# Exploring a nanobody interface with a DUF4440 protein

The target is a DUF4440 domain-containing protein from Enterobacteriaceae: MSAYFDEVIDAHVVIENWLGRKEGSAAALMARFTHDFTLLTTGGICLDQPKVSDFFQQAGGSRAGLKIAIDSLTELARWHDGAAVLYRETQTLPGQAPTVRWSTVVFRLEGERILWRHLQETWQG

The starting binder is a 115-residue nanobody: QVQLQESGGGLVQAGGSLRLSCAASGSISRGGTMTWYRQAPGKQREWVATMYSSDNINYASSVEGRFTLSRDNAKNTVYLQMNSLKPEDTAVYYCNLIQDWMFYWGQGTQVTVSS

Co-folded model of the target and the binder:
Amino acid sequence: MSAYFDEVIDAHVVIENWLGRKEGSAAALMARFTHDFTLLTTGGICLDQPKVSDFFQQAGGSRAGLKIAIDSLTELARWHDGAAVLYRETQTLPGQAPTVRWSTVVFRLEGERILWRHLQETWQG
Amino acid sequence: QVQLQESGGGLVQAGGSLRLSCAASGSISRGGTMTWYRQAPGKQREWVATMYSSDNINYASSVEGRFTLSRDNAKNTVYLQMNSLKPEDTAVYYCNLIQDWMFYWGQGTQVTVSS
């Protein structure tokens, strides 16, 4: 429905393919992020765009059989060139109980491109 | 941040056993992935075994049936039990943890299997 919701879903399809099947590339993933992207992880670690790039460069195929499901998409705010979206992410690996996190993403709109500006993740309690 | 420390390497005769340990300085999250790699002199680093969770463990074909990966969550430690060792198992063994969008590496421990 929202192009921002579509980007959340589409990015996670690409991530699932890269991490789970080594399909795609780290470069294609990083093209979705702003140069000043920041991430606060479930462990409370703050990462910048180069560190996220390093992760994706190493991560291809590292989670064989990974499935990612996105639900509970909520637009928290929208402005001229961006939005904040809340969503829930369930990750499943074969033979493992699912892990669930909530995320808030801040997007920047550049022309028609929706780019990830900031992401904060929290484990579901 | 997490730091990894390998131990348990050494010299052993062919057919012998060793148990390697990889102790983490912090909590290993339930989404964390633990992997052992090894690197023999002049060779590329080779995947040995991966623990995605306590119940999802994959082994390289060259070690399957001989090596067993296990975890002690109370000690934040992963073990690699190596049985029926062969001279071709001689390598520096490294443990790796993936969590929090980060790769963490230990310093490596030498395993030498004499004929």
């Amino acid at each position: 429905m929202s192009a921002y919701f579509d980007e959340v879903i589409d990015a996670h399809v690409v991530i699932e393919n890269w991490l789970g099947r080594k399909e795609g590339s780290a470069a294609a993933l990083m093209a979705r992020f702003t140069h000043d992207f920041t991430l606060l992880t479930t462990g409370g670690i703050c990462l910048d765009q180069p560190k996220v790039s390093d992760f994706f460069q190493q991560a291809g195929g590292s989670r064989a059989g990974l499935k990612i499901a996105i639900d509970s998409l909520t637009e928290l705010a929208r402005w001229h060139d961006g939005a904040a979206v809340l969503y829930r992410e369930t990750q499943t690996l074969p033979g493992q109980a699912p892990t669930v996190r909530w995320s808030t993403v801040v997007f920047r709109l550049e022309g028609e491109r929706i780019l990830w500006r900031h992401l904060q993740e929290t484990w579901q309690g | 941040q997490v730091q990894l420390q390998e131990s348990g390497g050494g010299l052993v005769q062919a057919g012998g056993s060793l148990r390697l340990s990889c102790a983490a300085s912090g909590s290993i999250s339930r989404g964390g992935t633990m992997t052992w790699y090894r690197q023999a002199p002049g060779k590329q680093r080779e995947w040995v075994a991966t623990m995605y969770s306590s119940d999802n463990i994959n082994y390289a074909s060259s070690v399957e049936g001989r090596f067993t990966l296990s975890r002690d969550n109370a000690k934040n430690t992963v073990y690699l039990q190596m049985n029926s060792l062969k001279p071709e198992d001689t390598a520096v063994y490294y443990c790796n943890l993936i969590q929090d969008w980060m790769f963490y590496w230990g310093q490596g421990t030498q395993v030498t299997v004499s004929s």

The site on the target combines a helical stretch (V52, F55, F56, Q58), strand residues (L39, T41, L47, E121, W123) and loops carrying R63 and Q96. Numbering runs sequentially along each chain, without an antibody scheme.

All structures here are modeled, so read every effect on binding as a prediction, not a measurement. Each mutant is compared with its parent sequence, the best design up to that point.

## 1. G31Y

Binder G31, in CDR1, hydrogen-bonds through its backbone to target R63. What is the net effect of G31Y on binding?

Essentially none is predicted, and the parent sequence stays. The tyrosine rests against target T99 and W123, but the bond to R63 disappears, as does one from binder D100 to target T42. Gains and losses may cancel.

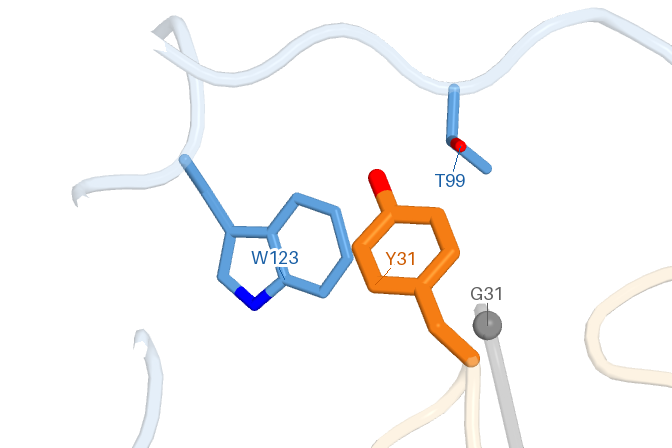
G31Y beside target T99 and W123, with the old side chain gray, the new one orange and target residues blue. The close-ups each come from a single predicted structure, whose polar contacts are dashed; only those that persist from model to model count as bonds in the text.

## 2. M102I

Binder M102, in CDR3, only grazes target L47 and F55. Is M102I tolerated without loss of affinity?

Yes, and predicted affinity even improves, so M102I is carried forward. Isoleucine packs against target L47, and binder W101 gains contact with target T41, although binder D100 loses its bond to target T42. A compact, branched side chain probably fits here better than flexible methionine.

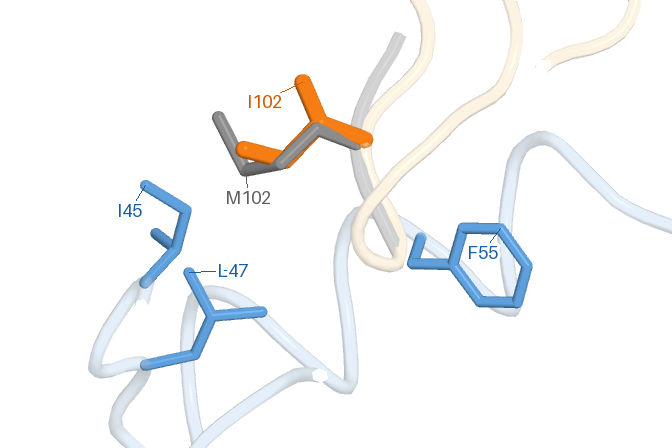
M102I with target I45, L47 and F55.

## 3. I102Y

Binder I102 now sits against target L47. Does I102Y damage binding?

It does: predicted binding suffers badly, and isoleucine stays. The complex cannot be modeled reliably, so there are no contacts to interpret. The bulky ring may simply not fit.

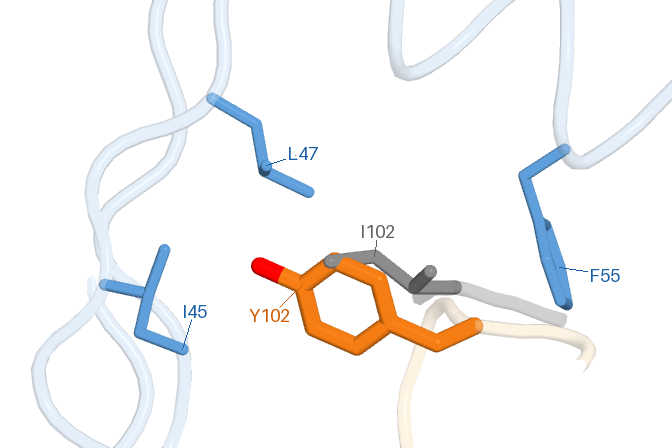
I102Y with target I45, L47 and F55.

## 4. I102L

I102L swaps the binder isoleucine touching target L47 for its isomer. Is this harmful or helpful to the complex?

Harmful, in the model, and I102 remains. Leucine still reaches target L47, but binder W101 loses contact with target T41. Isoleucine's branching near the backbone may help position the neighboring tryptophan.

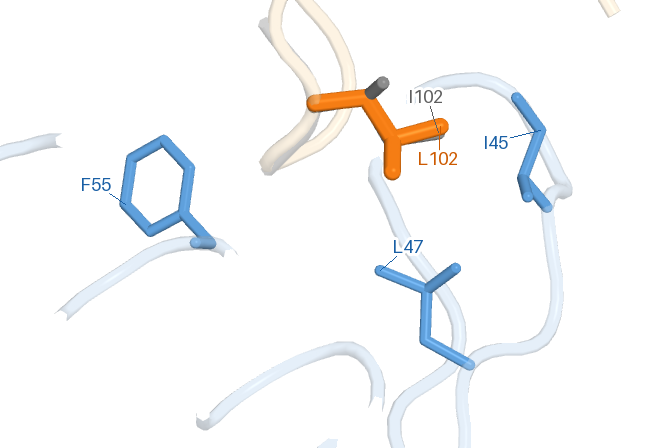
I102L with target I45, L47 and F55.

## 5. R30H

In the parent sequence, R30 of CDR1 lies against target W123 and hydrogen-bonds to the backbone of target Q124. What is the net effect of R30H?

A large predicted loss in binding, so arginine is kept. Histidine touches target T99 and W123 but lacks the hydrogen bond, and binder W101 loses target T41. Histidine's shorter reach may contribute, though these changes do not clearly explain so large a drop.

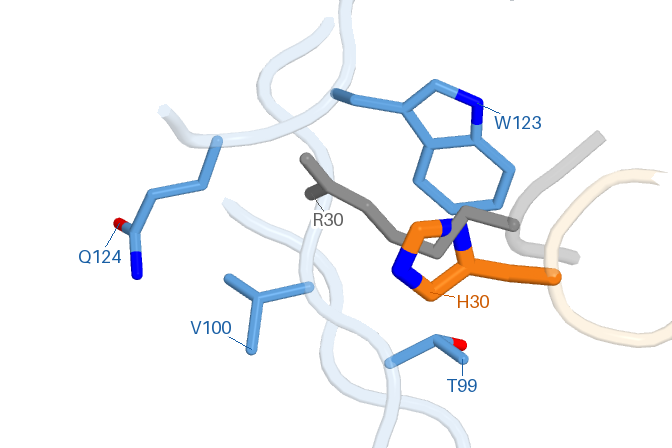
R30H with target T99, V100, W123 and Q124.

## 6. G31Y, G32A and I98E

Binder G31 now brushes target R63 and W123, binder G32 has no steady contact, and I98 in CDR3 skims target F55 and S62. Are G31Y, G32A and I98E tolerated together?

Yes, and modeled affinity improves, so all three join the parent sequence. Y31 packs against target T99 and W123, while E98 meets target F55 and forms a salt bridge with target R63. A32 makes no lasting contact, and binder R30 lets go of target W123 and Q124.

The new charge pair is a plausible contributor, especially as G31Y alone is about neutral in the starting design, but no single mutation can be credited.

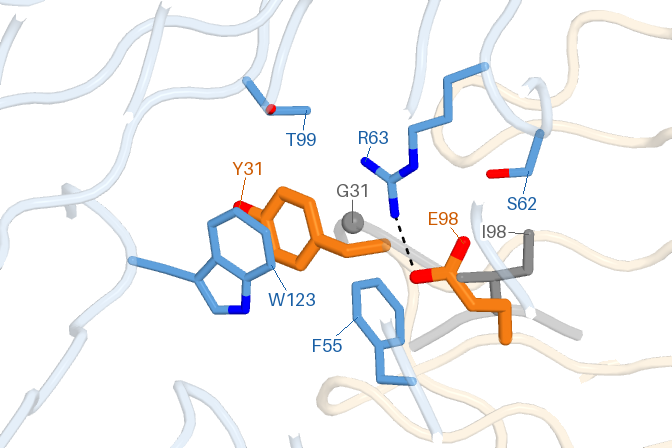
G31Y and I98E with target F55, S62, R63, T99 and W123.

## 7. S53G

Binder S53, in CDR2, makes only glancing contact with target Q96 and T99. Does S53G damage binding?

It doesn't: predicted binding is about stable, and the parent sequence is unchanged. Glycine has no steady contact, while binder Y52 trades packing against target Q96 for a hydrogen bond to the backbone of target S62. The serine side chain seems to contribute little.

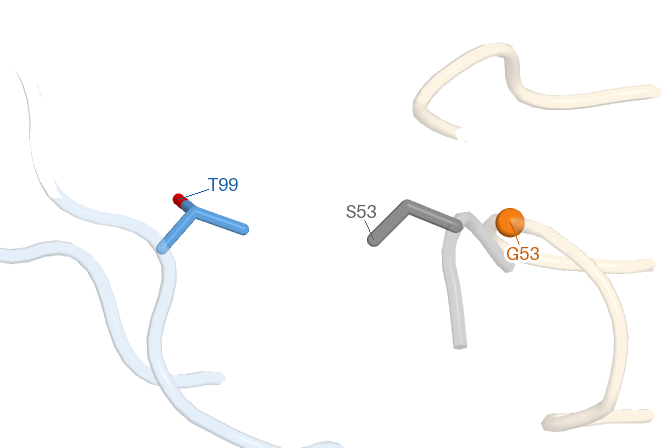
S53G with target T99.

## 8. F103N

Binder F103, in CDR3, lies against the target helix at F55, Q58 and A59. Is F103N harmful or helpful?

Very harmful, by prediction, so F103 stays. No dependable binding arrangement emerges. Small, polar asparagine probably cannot replace the broad nonpolar face that phenylalanine offers the helix.

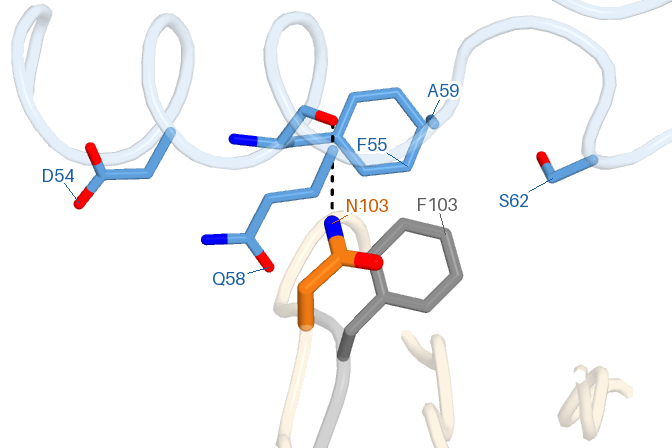
F103N with target D54, F55, Q58, A59 and S62.

## 9. Y31L, Y52R and W101I

Binder Y31 touches target T99 and W123, and binder Y52 touches target L93 and Q96. Binder W101 nestles among target L39, T41, L47, V52, F55 and F56 and hydrogen-bonds to target E121. What is the net effect of Y31L, Y52R and W101I?

A large loss in computed binding, and none is kept. The model cannot place the nanobody with confidence. Isoleucine lacks both tryptophan's bulk and its hydrogen-bond donor, making it a likely cause, but three aromatic residues vanish at once.

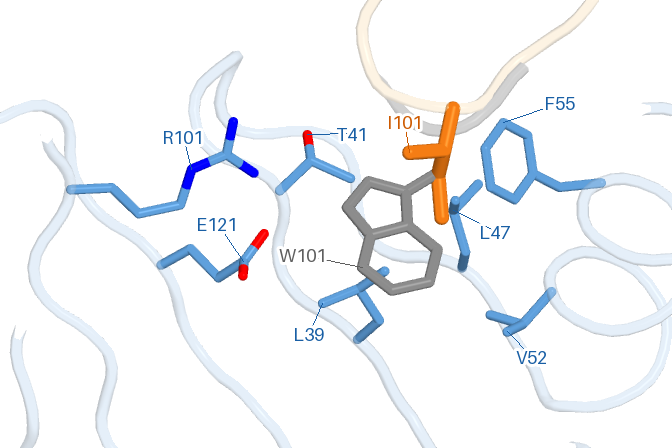
W101I with target L39, T41, L47, V52, F55, R101 and E121.

## 10. Y52I, E98Q and W101Y

Binder Y52 contacts target L93 and Q96, binder E98 pairs with target R63, and binder W101 fills the hydrophobic pocket beside target E121. Are Y52I, E98Q and W101Y tolerated without loss of affinity?

No, predicted affinity falls sharply, and the parent sequence stands. There is no trustworthy model of this complex. Glutamine cannot form a salt bridge and tyrosine may fill the pocket poorly, but the three effects cannot be separated.

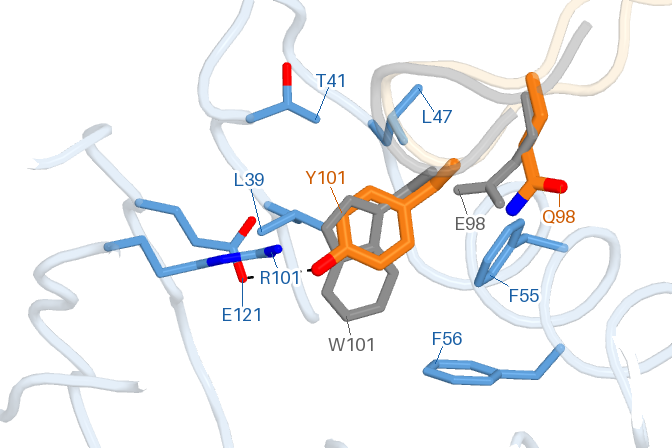
W101Y and E98Q with target L39, T41, L47, F55, F56, R101 and E121.

## 11. D100S

Binder D100, in CDR3, packs against target T41 and I45 and hydrogen-bonds to T41 and the backbone of target G43. Does D100S damage binding?

It does: modeled binding suffers, and aspartate is retained. Serine only grazes target T41, T42, G43 and L47. It is probably too short to maintain the hydrogen bonds.

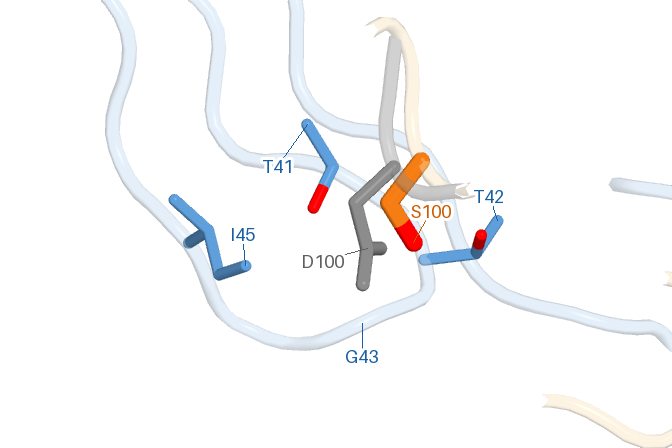
D100S with target T41, T42, G43 and I45.

## 12. N56Q, E98D and I102W

Binder N56, in CDR2, rests on target Q96, binder E98 engages target F55 and R63, and binder I102 touches target L47. Is combining N56Q, E98D and I102W harmful or helpful?

It is predicted to be very harmful, and all three are dropped. Q56 hardly reaches target P94 and G95, D98 keeps the salt bridge but loses target F55, and W102 meets target K51 instead of L47. Binder Y52, D100 and W101 lose target L93, I45 and L47, respectively, although D100 gains a bond to target T42. An oversized residue at 102 may disturb the packing, consistent with I102Y, but the other mutations could share the blame.

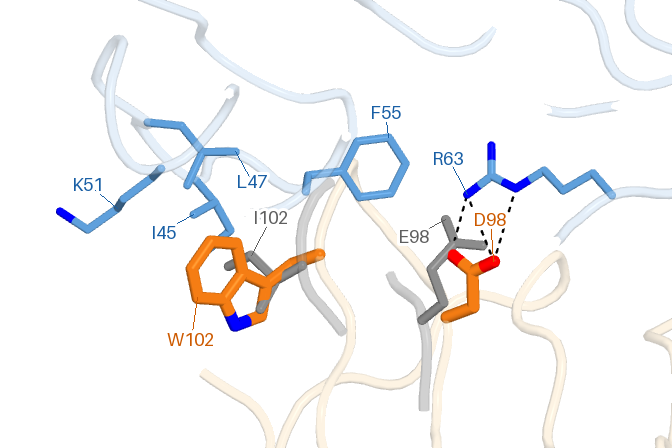
I102W and E98D with target I45, L47, K51, F55 and R63.

## 13. I57P

Binder I57, in CDR2, has no steady contact with the target. What is the net effect of I57P?

A net gain in predicted binding, and the mutant becomes the parent sequence. Proline makes no steady contact either, but binder N56 exchanges packing against target Q96 for a hydrogen bond to it through its own backbone. Proline restricts backbone motion, so it may hold CDR2 in a favorable shape.

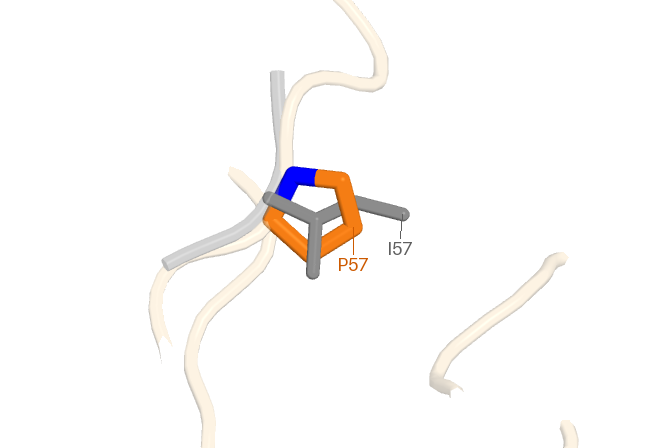
I57P, with no target residue close enough to be drawn.

## 14. N56V

Binder N56 now hydrogen-bonds to the backbone of target G95 and, through its own backbone, to target Q96. Is N56V tolerated?

Yes, with expected affinity roughly unchanged, so the parent sequence keeps N56. Valine loses the bond to G95 but preserves the one to Q96, suggesting that the side-chain bond adds little.

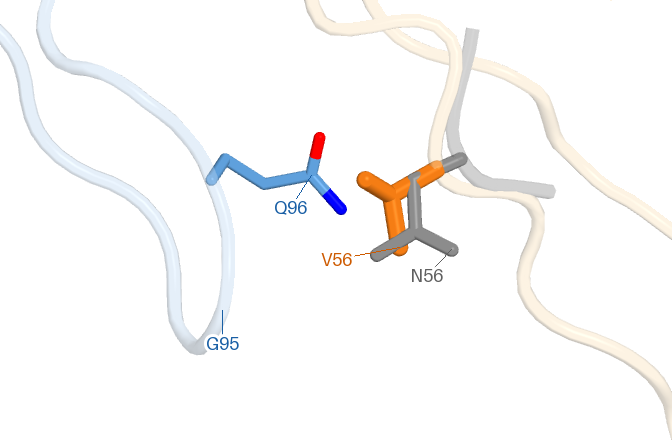
N56V with target G95 and Q96.

## 15. Y31F, Y52D and I102L

Binder Y31 contacts target T99 and W123, and binder I102 contacts target L47. Binder Y52 lies against target L93 and Q96 and bonds to the backbone of target S62. Do Y31F, Y52D and I102L damage binding?

They do, severely in the prediction, and none is adopted. F31 retains only target W123, D52 touches and hydrogen-bonds to only target Q96, and L102 keeps target L47. Hydrogen bonds vanish from binder T33 to target R63 and from binder S54 and N56 to target Q96. Removing the Y52 ring may unsettle CDR2, though I102L is already unfavorable alone in an earlier parent sequence.

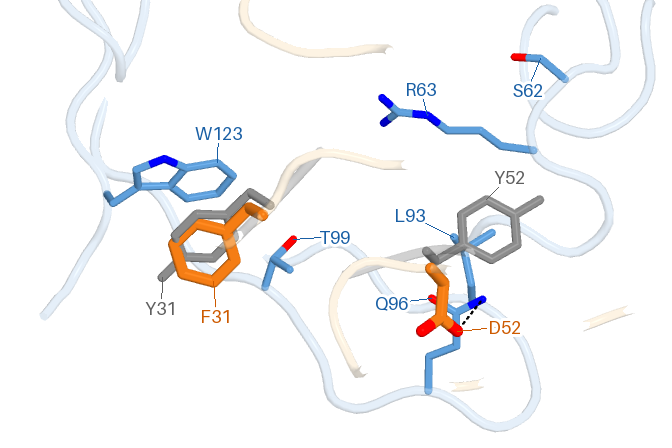
Y52D and Y31F with target S62, R63, L93, Q96, T99 and W123.

## 16. D100N

D100N removes the charge from the binder aspartate that contacts target T41, G43 and I45. Is it harmful or helpful?

Neither: it is predicted to be roughly neutral, and D100 stays. Asparagine reproduces the packing and hydrogen bonds. Together with D100S, this suggests that reach and hydrogen bonding matter more here than charge.

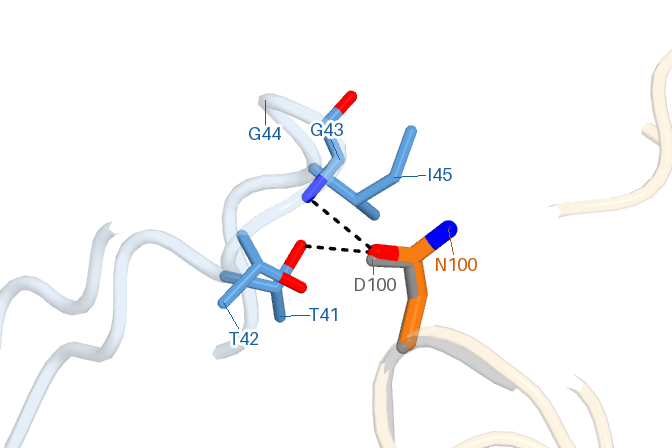
D100N with target T41, T42, G43, G44 and I45.

## The final design and what the target wants

The best design carries G31Y, G32A, I57P, I98E and M102I. Its interface is modeled with confidence, and it is predicted to bind far better than the starting nanobody.

Its sequence is: QVQLQESGGGLVQAGGSLRLSCAASGSISRYATMTWYRQAPGKQREWVATMYSSDNPNYASSVEGRFTLSRDNAKNTVYLQMNSLKPEDTAVYYCNLEQDWIFYWGQGTQVTVSS

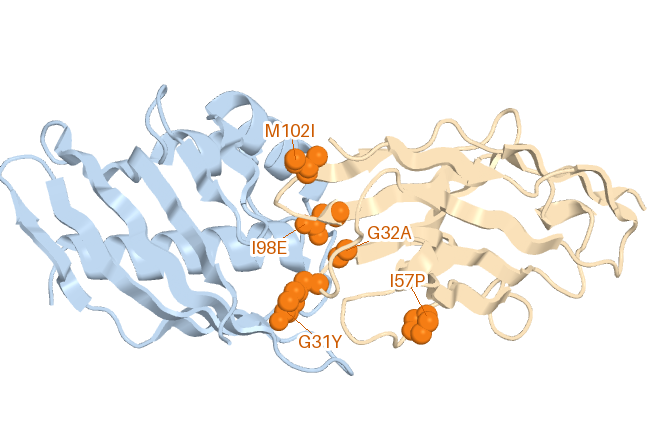
The final complex, with the target pale blue, the binder pale orange and side chains that differ from the start as orange spheres.

The predictions favor a hydrophobic center built from CDR3: W101 in the pocket, bonded to target E121, I102 against target L47, and aromatic F103 on the helix. Beside these, they favor aspartate or asparagine at binder position 100, reaching target T41 and G43.

Around that center, binder E98 pairs with target R63, binder Y31 covers target T99 and W123, and binder Y52 meets target L93 and Q96. The case for these three, as for W101, rests on contacts and combined mutations. The models also prefer proline at binder position 57, while positions 53 and 56 tolerate the substitutions tried.

The predictions argue against leucine or large rings at binder position 102, serine at 100, asparagine at 103, histidine at 30, and combinations that replace Y52 or W101.